# Fitting two helices against an HPt domain

How does a small protein hold on to a surface that is part oil and part salt? The site here, on a histidine-containing phosphotransfer (HPt) domain protein from Ruminobacter, is built from helices that mix aromatic and aliphatic side chains with serines and charged groups. A binder has to cover the greasy parts without stranding polar atoms away from water.

The target sequence is: MITDIVNIKYVNEFVSIAGKGPICEGIDMFLNSVEDYLGNCMSYFNKNGFEEAGKELHKIKGAASSIGLTRVSSKAKEIELELLKERDSYALNSRIIELREDILADTKELRNFVMTLSGM

The starting design, a 63-residue minibinder, is: MDEELRRLLRRYRAYLRFYLEFAEYLARKPGDPELIEAFEDFMEFIEEYFERMLRRIERARRR

Predicted starting complex, target first:
């Protein structure tokens, strides 16, 4: 359901206050940022920088939440918590691949939802 | 390179105007801590984004 993917209440309020422009730009900024965050996460993890890797996932969680990507934010949080328990790079890499796929799908859903809203 | 920096500065100014507009809205509609927290998260994300873009410009100029 879209309500599991997108924080509809928040996105509606954001757009009603500021129009569609800032949130659409926020989506673009998120997509431009996420490959850096994920790349940094893997790099730190492979060097046993587990706290640093966790901080990169925390950035994804916060950035996703800030533009209303509820599912992405929740999954980033789950991976962060799993990282603290399991320090297996193959398991982390699999979870990162899934997260990246969800990011692409969910940002498309968010854009589609924003385009349905009235206003600028 | 100067064009890239000017473009970044114009985008940043646009966000500063947006922040004031959003903050004025929040001041008129107090008592929604979830919206306030979300706006704070948005500001933090955008500030970090601009810091990264500025560092990319600095690196490009060193070459």
């Amino acid at each position: 359901m879209i309500t599991d993917i997108v924080n509809i209440k928040y996105v509606n309020e954001f757009v009603s206050i500021a129009g569609k422009g800032p949130i659409c730009e926020g989506i673009d900024m998120f997509l431009n940022s996420v490959e850096d965050y994920l790349g940094n996460c893997m790099s730190y993890f492979n060097k046993n920088g587990f706290e640093e890797a966790g901080k990169e996932l925390h950035k994804i969680k916060g950035a996703a939440s800030s533009i209303g990507l509820t599912r992405v934010s929740s999954k980033a949080k789950e991976i962060e918590l799993e990282l603290l328990k399991e320090r297996d790079s193959y398991a982390l890499n699999s979870r990162i691949i899934e997260l990246r796929e969800d990011i692409l799908a969910d940002t498309k859903e968010l854009r589609n939802f924003v385009m349905t809203l009235s206003g600028m | 390179m100067d064009e890239e920096l000017r473009r970044l500065l114009r985008r940043y100014r646009a966000y500063l105007r947006f922040y004031l507009e959003f903050a004025e809205y929040l001041a008129r509609k107090p008592g929604d801590p979830e919206l306030i927290e979300a706006f704070e998260d948005f500001m933090e994300f955008i500030e970090e984004y601009f810091e990264r873009m500025l560092r990319r410009i600095e690196r490009a100029r060193r070459r």

Every structure and outcome below is a computed prediction, with no binding measurement behind it.

At the start, the binder's first helix lies against target F14, I17, E25 and M29, while its second runs from target Y10 past S66 to D36 and Y37. Each round mutates the working design, meaning the best so far, and is compared with it. All mutations are in the binder.

## The aromatic face and its charged rim

Round 1 changes R to L at position 11 and F to W at position 42, and predicted binding is weaker. Binder R11 had formed a salt bridge with target E25, while F42 sat against target F14, S66 and I67. Leucine cannot pair with an acid, and tryptophan may crowd that spot, but the variant has no reliable placement, so neither idea can be checked.

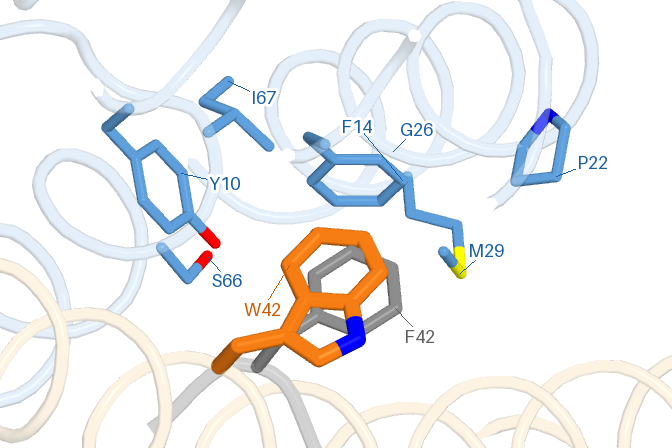
F to W at position 42 near target F14, S66 and I67, with the old side chain gray, the new one orange and target residues blue. These views use one predicted model apiece and draw its polar contacts as dashes; the discussion ignores those that don't recur across predictions.

Round 2 combines R to L at position 11, Y to S at position 49 and R to M at position 52. It ranks lower. Besides the salt bridge, it gives up binder Y49's ring against target M29 and the group on R52 that hydrogen-bonded to target S33 and Y37. The resulting complex is too uncertain to show which loss matters.

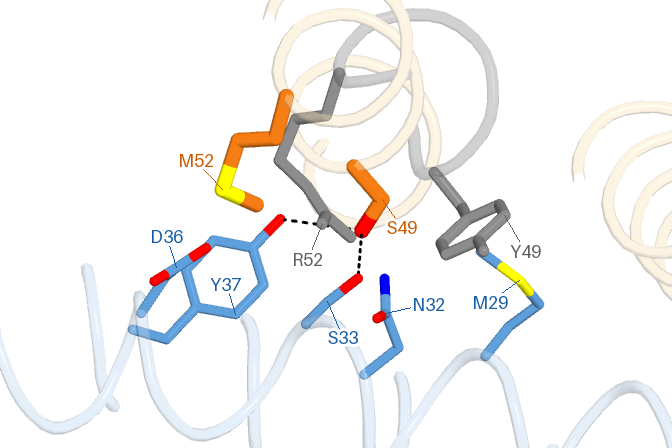
R to M at position 52 and Y to S at position 49, beside target M29, S33 and Y37.

Round 3 brings F to R at position 22, I to P at position 46 and R to K at position 56, for a large predicted loss. No dependable pose emerges. Arginine puts a charge where a ring met target F14 and I17, and proline, which lacks a backbone NH, may disrupt the second helix. Lysine at least keeps the charge that paired with target D36.

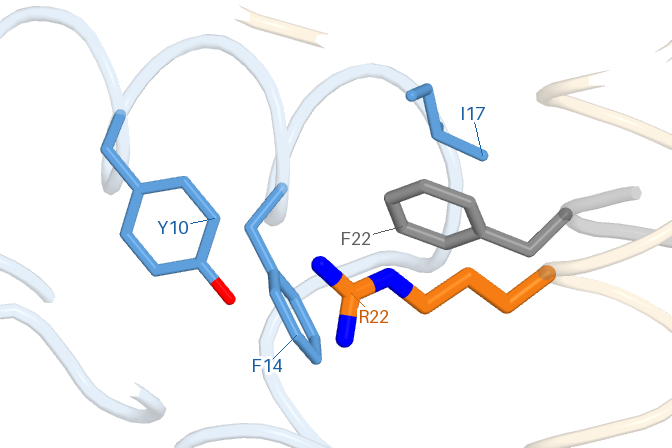
F to R at position 22, laid onto the earlier pose with target Y10, F14 and I17.

In round 4, R to V at position 56 is predicted to be harmless, though no improvement. The salt bridge to target D36 disappears and the binder shifts. Its R11 and Y15 leave target E25, while its R17 reaches target P22 and its F18 meets target I23 and G26. The gains and losses may cancel, and the starting design stays.

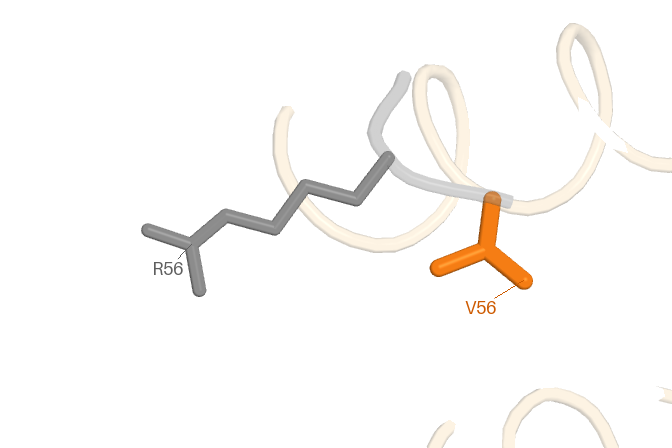
R to V at position 56, with the old binder laid onto the new pose and no target residue near enough to draw.

Round 5 changes Y to K at position 15, F to M at position 22 and F to L at position 50, which together are predicted to weaken binding. Binder Y15 had hydrogen-bonded to target E25 and shared target M29 with F50, while F22 covered target F14 and I17. Removing these rings may cost too much packing, although the variant's position on the target is unresolved.

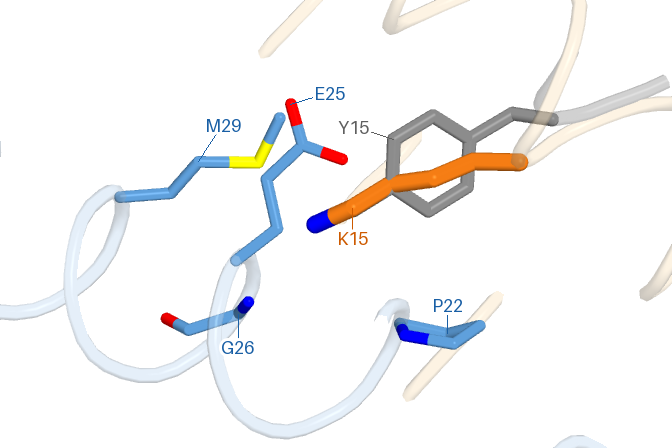
Y to K at position 15, laid onto the earlier pose near target E25 and M29.

With R to K at position 11, round 6 ranks about the same. The lysine rests against target M29 instead of pairing with target E25, which suggests that this salt bridge is dispensable. The mutation is not kept.

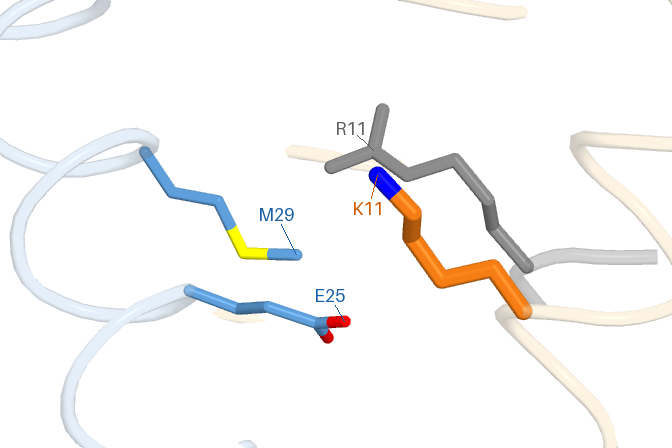
R to K at position 11, with target E25 and M29.

Round 7, F to I at position 22, leaves predicted binding essentially unchanged. Isoleucine only grazes target I17, but binder F39 now lies against target Y10, F14 and I17, perhaps standing in for the missing ring. Binder E48 and R52 lose some contact with target Y37. Phenylalanine stays in the working design.

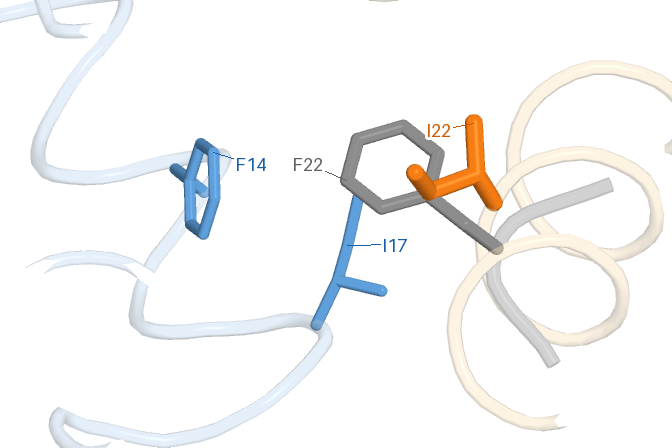
F to I at position 22, with target F14 and I17.

Round 8 makes Y to R at position 25, L to N at position 35 and D to H at position 41, and the result is a predicted loss. The old residues lay against target I17, Y10 and E13, and S66, respectively. More polar side chains at 25 and 35 may suit their greasy neighbours poorly, but there is no trustworthy pose to confirm it.

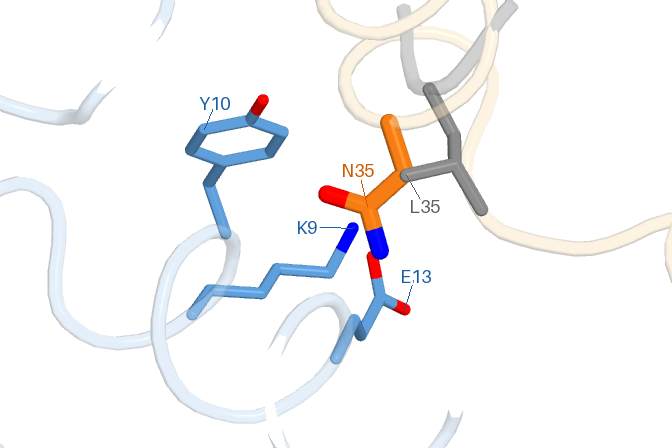
L to N at position 35, laid onto the earlier pose beside target K9, Y10 and E13.

## The first helix and the target's P22

Round 9 pairs A to G at position 14 with E to A at position 21, and predicted binding is stronger. Binder E21 had only brushed target I17, whereas A21 settles against target F14 and P22. G14, replacing an alanine with no lasting contact, skims target E25. The binder shifts, so that its R17 takes over the salt bridge to target E25, its Y15 leaves that acid, and its F18 reaches target I23 and G26.

Smaller side chains plausibly let the helix sit closer, and alanine spares a nonpolar patch a nearby charge. Neither mutation is tested alone, and both enter the working design.

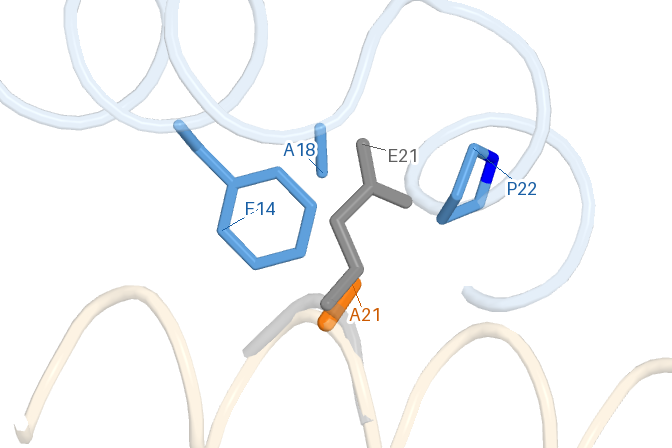
E to A at position 21, with the old binder laid onto the new pose beside target F14, A18 and P22.

## Around the target's H58, S65 and S66

Round 10 changes E to Q at position 24 and A to V at position 38, and ranks lower. Glutamine makes only glancing contact with target I17 and A18, where glutamate had rested on I17. Valine meets target S65 and S66 as alanine did, but binder F18 loses target P22 and binder L35 loses target Y10. The branched side chain may be nudging the binder outward.

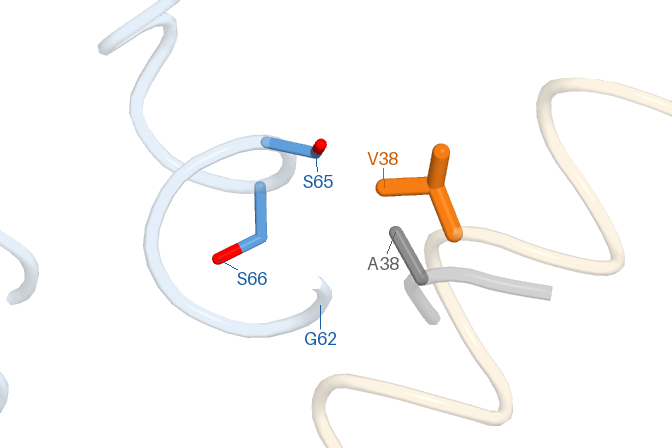
A to V at position 38, facing target G62, S65 and S66.

Round 11 combines A to R at position 21, D to L at position 41 and F to V at position 45, a set predicted to be harmful. Arginine brings bulk and charge to target F14, A18 and P22. Leucine stays near target H58 but cannot make aspartate's hydrogen bond to it. Valine touches target M29 instead of the pocket formed by target S33, Y37, K59 and A63. Any of these could be responsible.

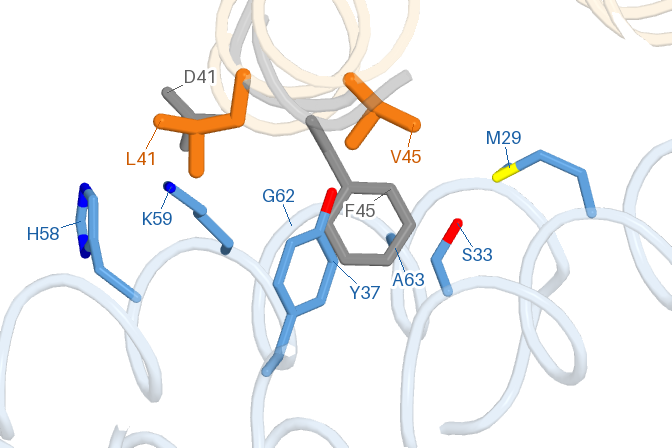
F to V at position 45 and D to L at position 41, among target M29, Y37, H58 and K59.

In round 12, E to Y at position 34 is predicted to weaken binding. The glutamate had no persistent partner, and tyrosine just skims target S65. Binder Y15 even gains a hydrogen bond to target N32, so the contacts do not explain the loss. One possibility is that an acid is useful near this lysine-bearing part of the target.

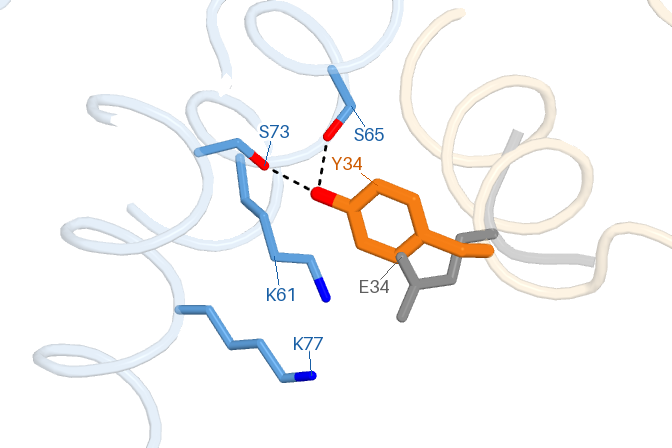
E to Y at position 34, near target K61, S65, S73 and K77.

## The groove and its edges

Round 13 makes R to H at position 17 and E to K at position 34, for a predicted loss. Histidine, shorter and mostly neutral, gives up the salt bridge to target E25 and scarcely reaches target P22. Lysine finds no stable partner, and binder F22 slips off target Y10. The broken bridge is a natural suspect, but replacing binder E34 was already enough to lower the ranking.

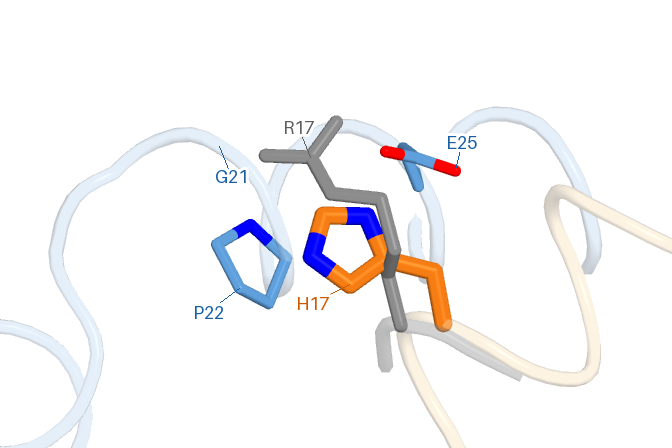
R to H at position 17, with target G21, P22 and E25.

With F to H at position 18 in round 14, predicted binding is weaker. The phenylalanine had filled a groove lined by target F14, P22, I23, G26, S66 and I67. Histidine hydrogen-bonds to target S66 and the backbone of target P22, but no longer reaches either isoleucine. Those bonds apparently do not repay the lost hydrophobic packing and the cost of taking a polar ring out of water.

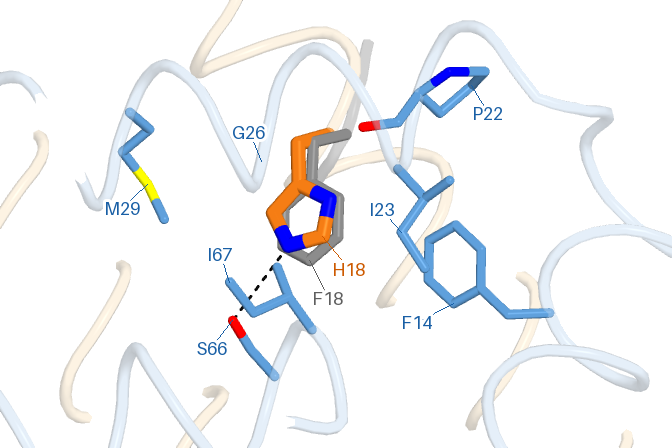
F to H at position 18, surrounded by target F14, P22, I23, G26, S66 and I67.

Round 15 changes E to R at position 24, K to Q at position 29 and A to M at position 38. The variant ranks lower. Arginine loses contact with target I17, and glutamine in the binder's loop hardly meets target E13, where lysine offered an opposite charge. Methionine adds target Y10 to its serine neighbours, and binder R56 regains its salt bridge to target D36, yet these additions evidently do not compensate.

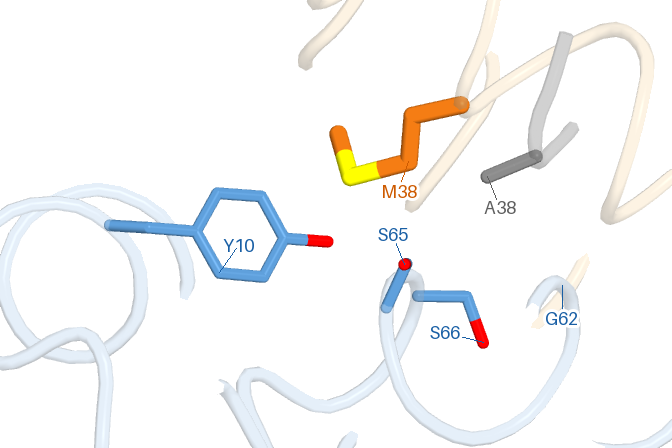
A to M at position 38, with target Y10, G62, S65 and S66.

Round 16 brings F to M at position 18, Y to F at position 25 and A to Y at position 38, and is predicted to be harmful. Methionine retains only target F14 and P22 from the groove. F25 keeps tyrosine's packing but lacks the hydroxyl that bonded to target E13. Y38 trades target S66 for Y10, which binder L35 loses. An underfilled groove would fit round 14, though the causes cannot be separated.

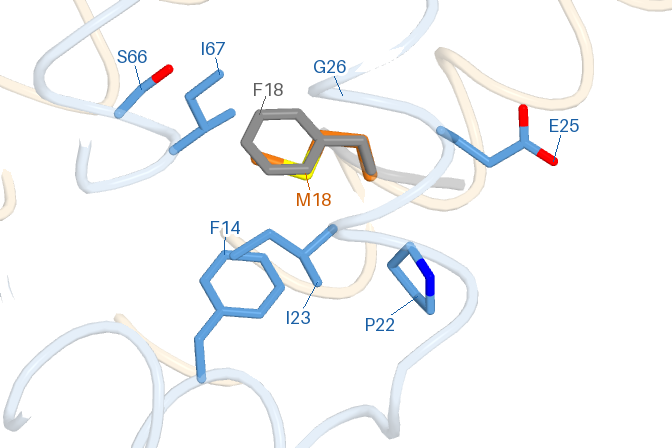
F to M at position 18, with target F14, P22, I23, S66 and I67.

## The loop and the target's Y37 and K59

Round 17 combines Y to I at position 15, K to Y at position 29 and F to L at position 45, for a predicted gain. Isoleucine keeps the contact with target M29. The loop's new tyrosine stays against target E13 and also covers target I17. Leucine holds on to target Y37 and K59, but lets go of target S33 and A63 and of a backbone hydrogen bond to Y37. Better coverage of I17 or less crowding at position 45 could account for the result, and all three mutations carry forward.

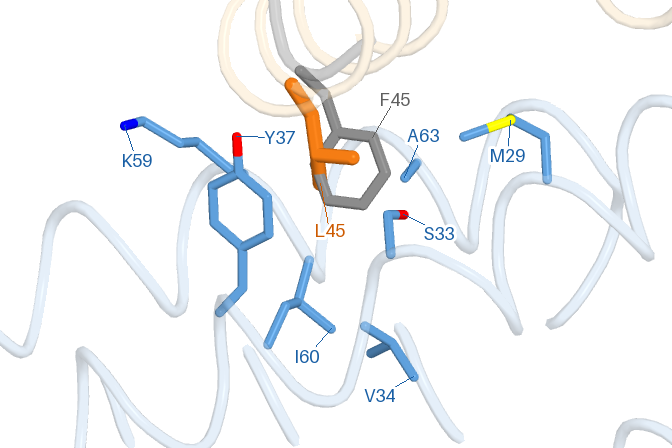
F to L at position 45, among target S33, Y37, K59 and A63.

Round 18, L to A at position 45, is predicted to strengthen binding. Alanine touches the same target Y37 and K59, and the only new feature is binder R52 sitting near the like-charged K59, so the contacts offer no clear reason. A small side chain with a strong helix preference may simply seat the second helix better. The valine in round 11 came with other mutations, so it does not rule that out. A45 joins the working design.

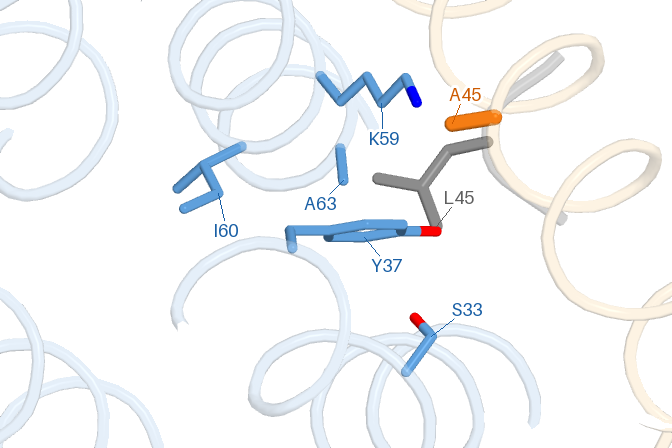
L to A at position 45, with target S33, Y37, K59 and A63.

## The groove at the target's I23 and I67

Round 19 applies F to H at position 18 to the updated working design, and predicted binding is much weaker. Histidine again exchanges target I23 and I67 for hydrogen bonds to target S66 and the P22 backbone. This time binder F22 also leaves target F14, and binder A38 loses target G62 and its backbone hydrogen bond to S66. That wider disturbance may explain the larger penalty, despite a new salt bridge from binder E37 to target K61.

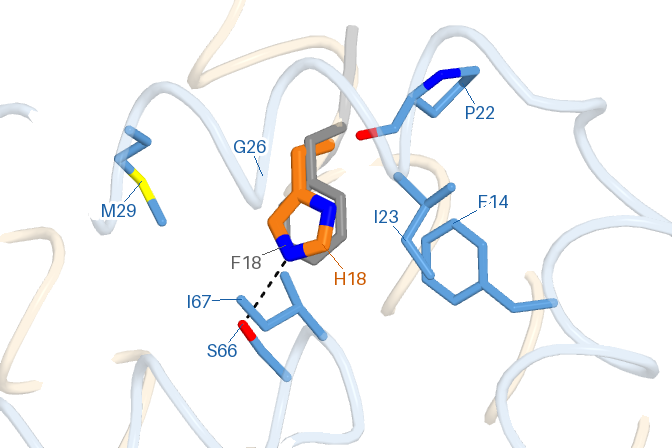
F to H at position 18, beside target F14, P22, I23, S66 and I67.

## What this surface asks of a binder

The best design is the one from round 18, which ranks far above the start and has a confidently predicted interface. It carries G14, I15, A21, Y29 and A45.

Its sequence is: MDEELRRLLRRYRGILRFYLAFAEYLARYPGDPELIEAFEDFMEAIEEYFERMLRRIERARRR

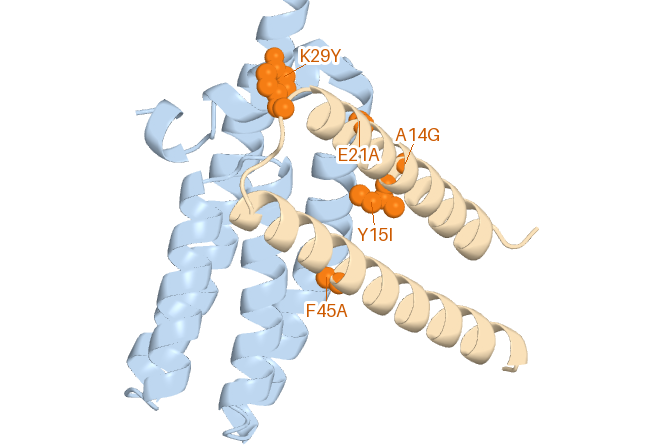
The final complex, with the target pale blue, the binder pale orange and side chains that differ from the start as orange spheres.

Above all, the predictions favor a large nonpolar ring at binder position 18, reaching target F14, I23 and I67. Around it, binder F22, Y25 and L35 cover target Y10, F42 meets target F30, A63 and S66, and I15, I46, Y49 and F50 surround target M29. In the loop, Y29 extends the coverage to target I17.

Where the helices come close to the target, small residues are favored. The direct evidence is alanine over leucine at binder position 45. G14 and A21 are supported as a pair, and every larger residue at position 38 appears in a lower-ranking combination.

Polar groups complete the modelled interface: binder R17 pairs with target E25, Y25 with target E13, D41 with target H58, E48 with target K59, and R52 and R56 with target D36. Salt bridges can be expendable, as those of binder R11 and R56 are in the starting pose. The predictions argue against a polar ring in the groove, even one that makes hydrogen bonds, against adding bulk just to gain contacts, and against assuming that a residue without a partner, such as binder E34, is free to change.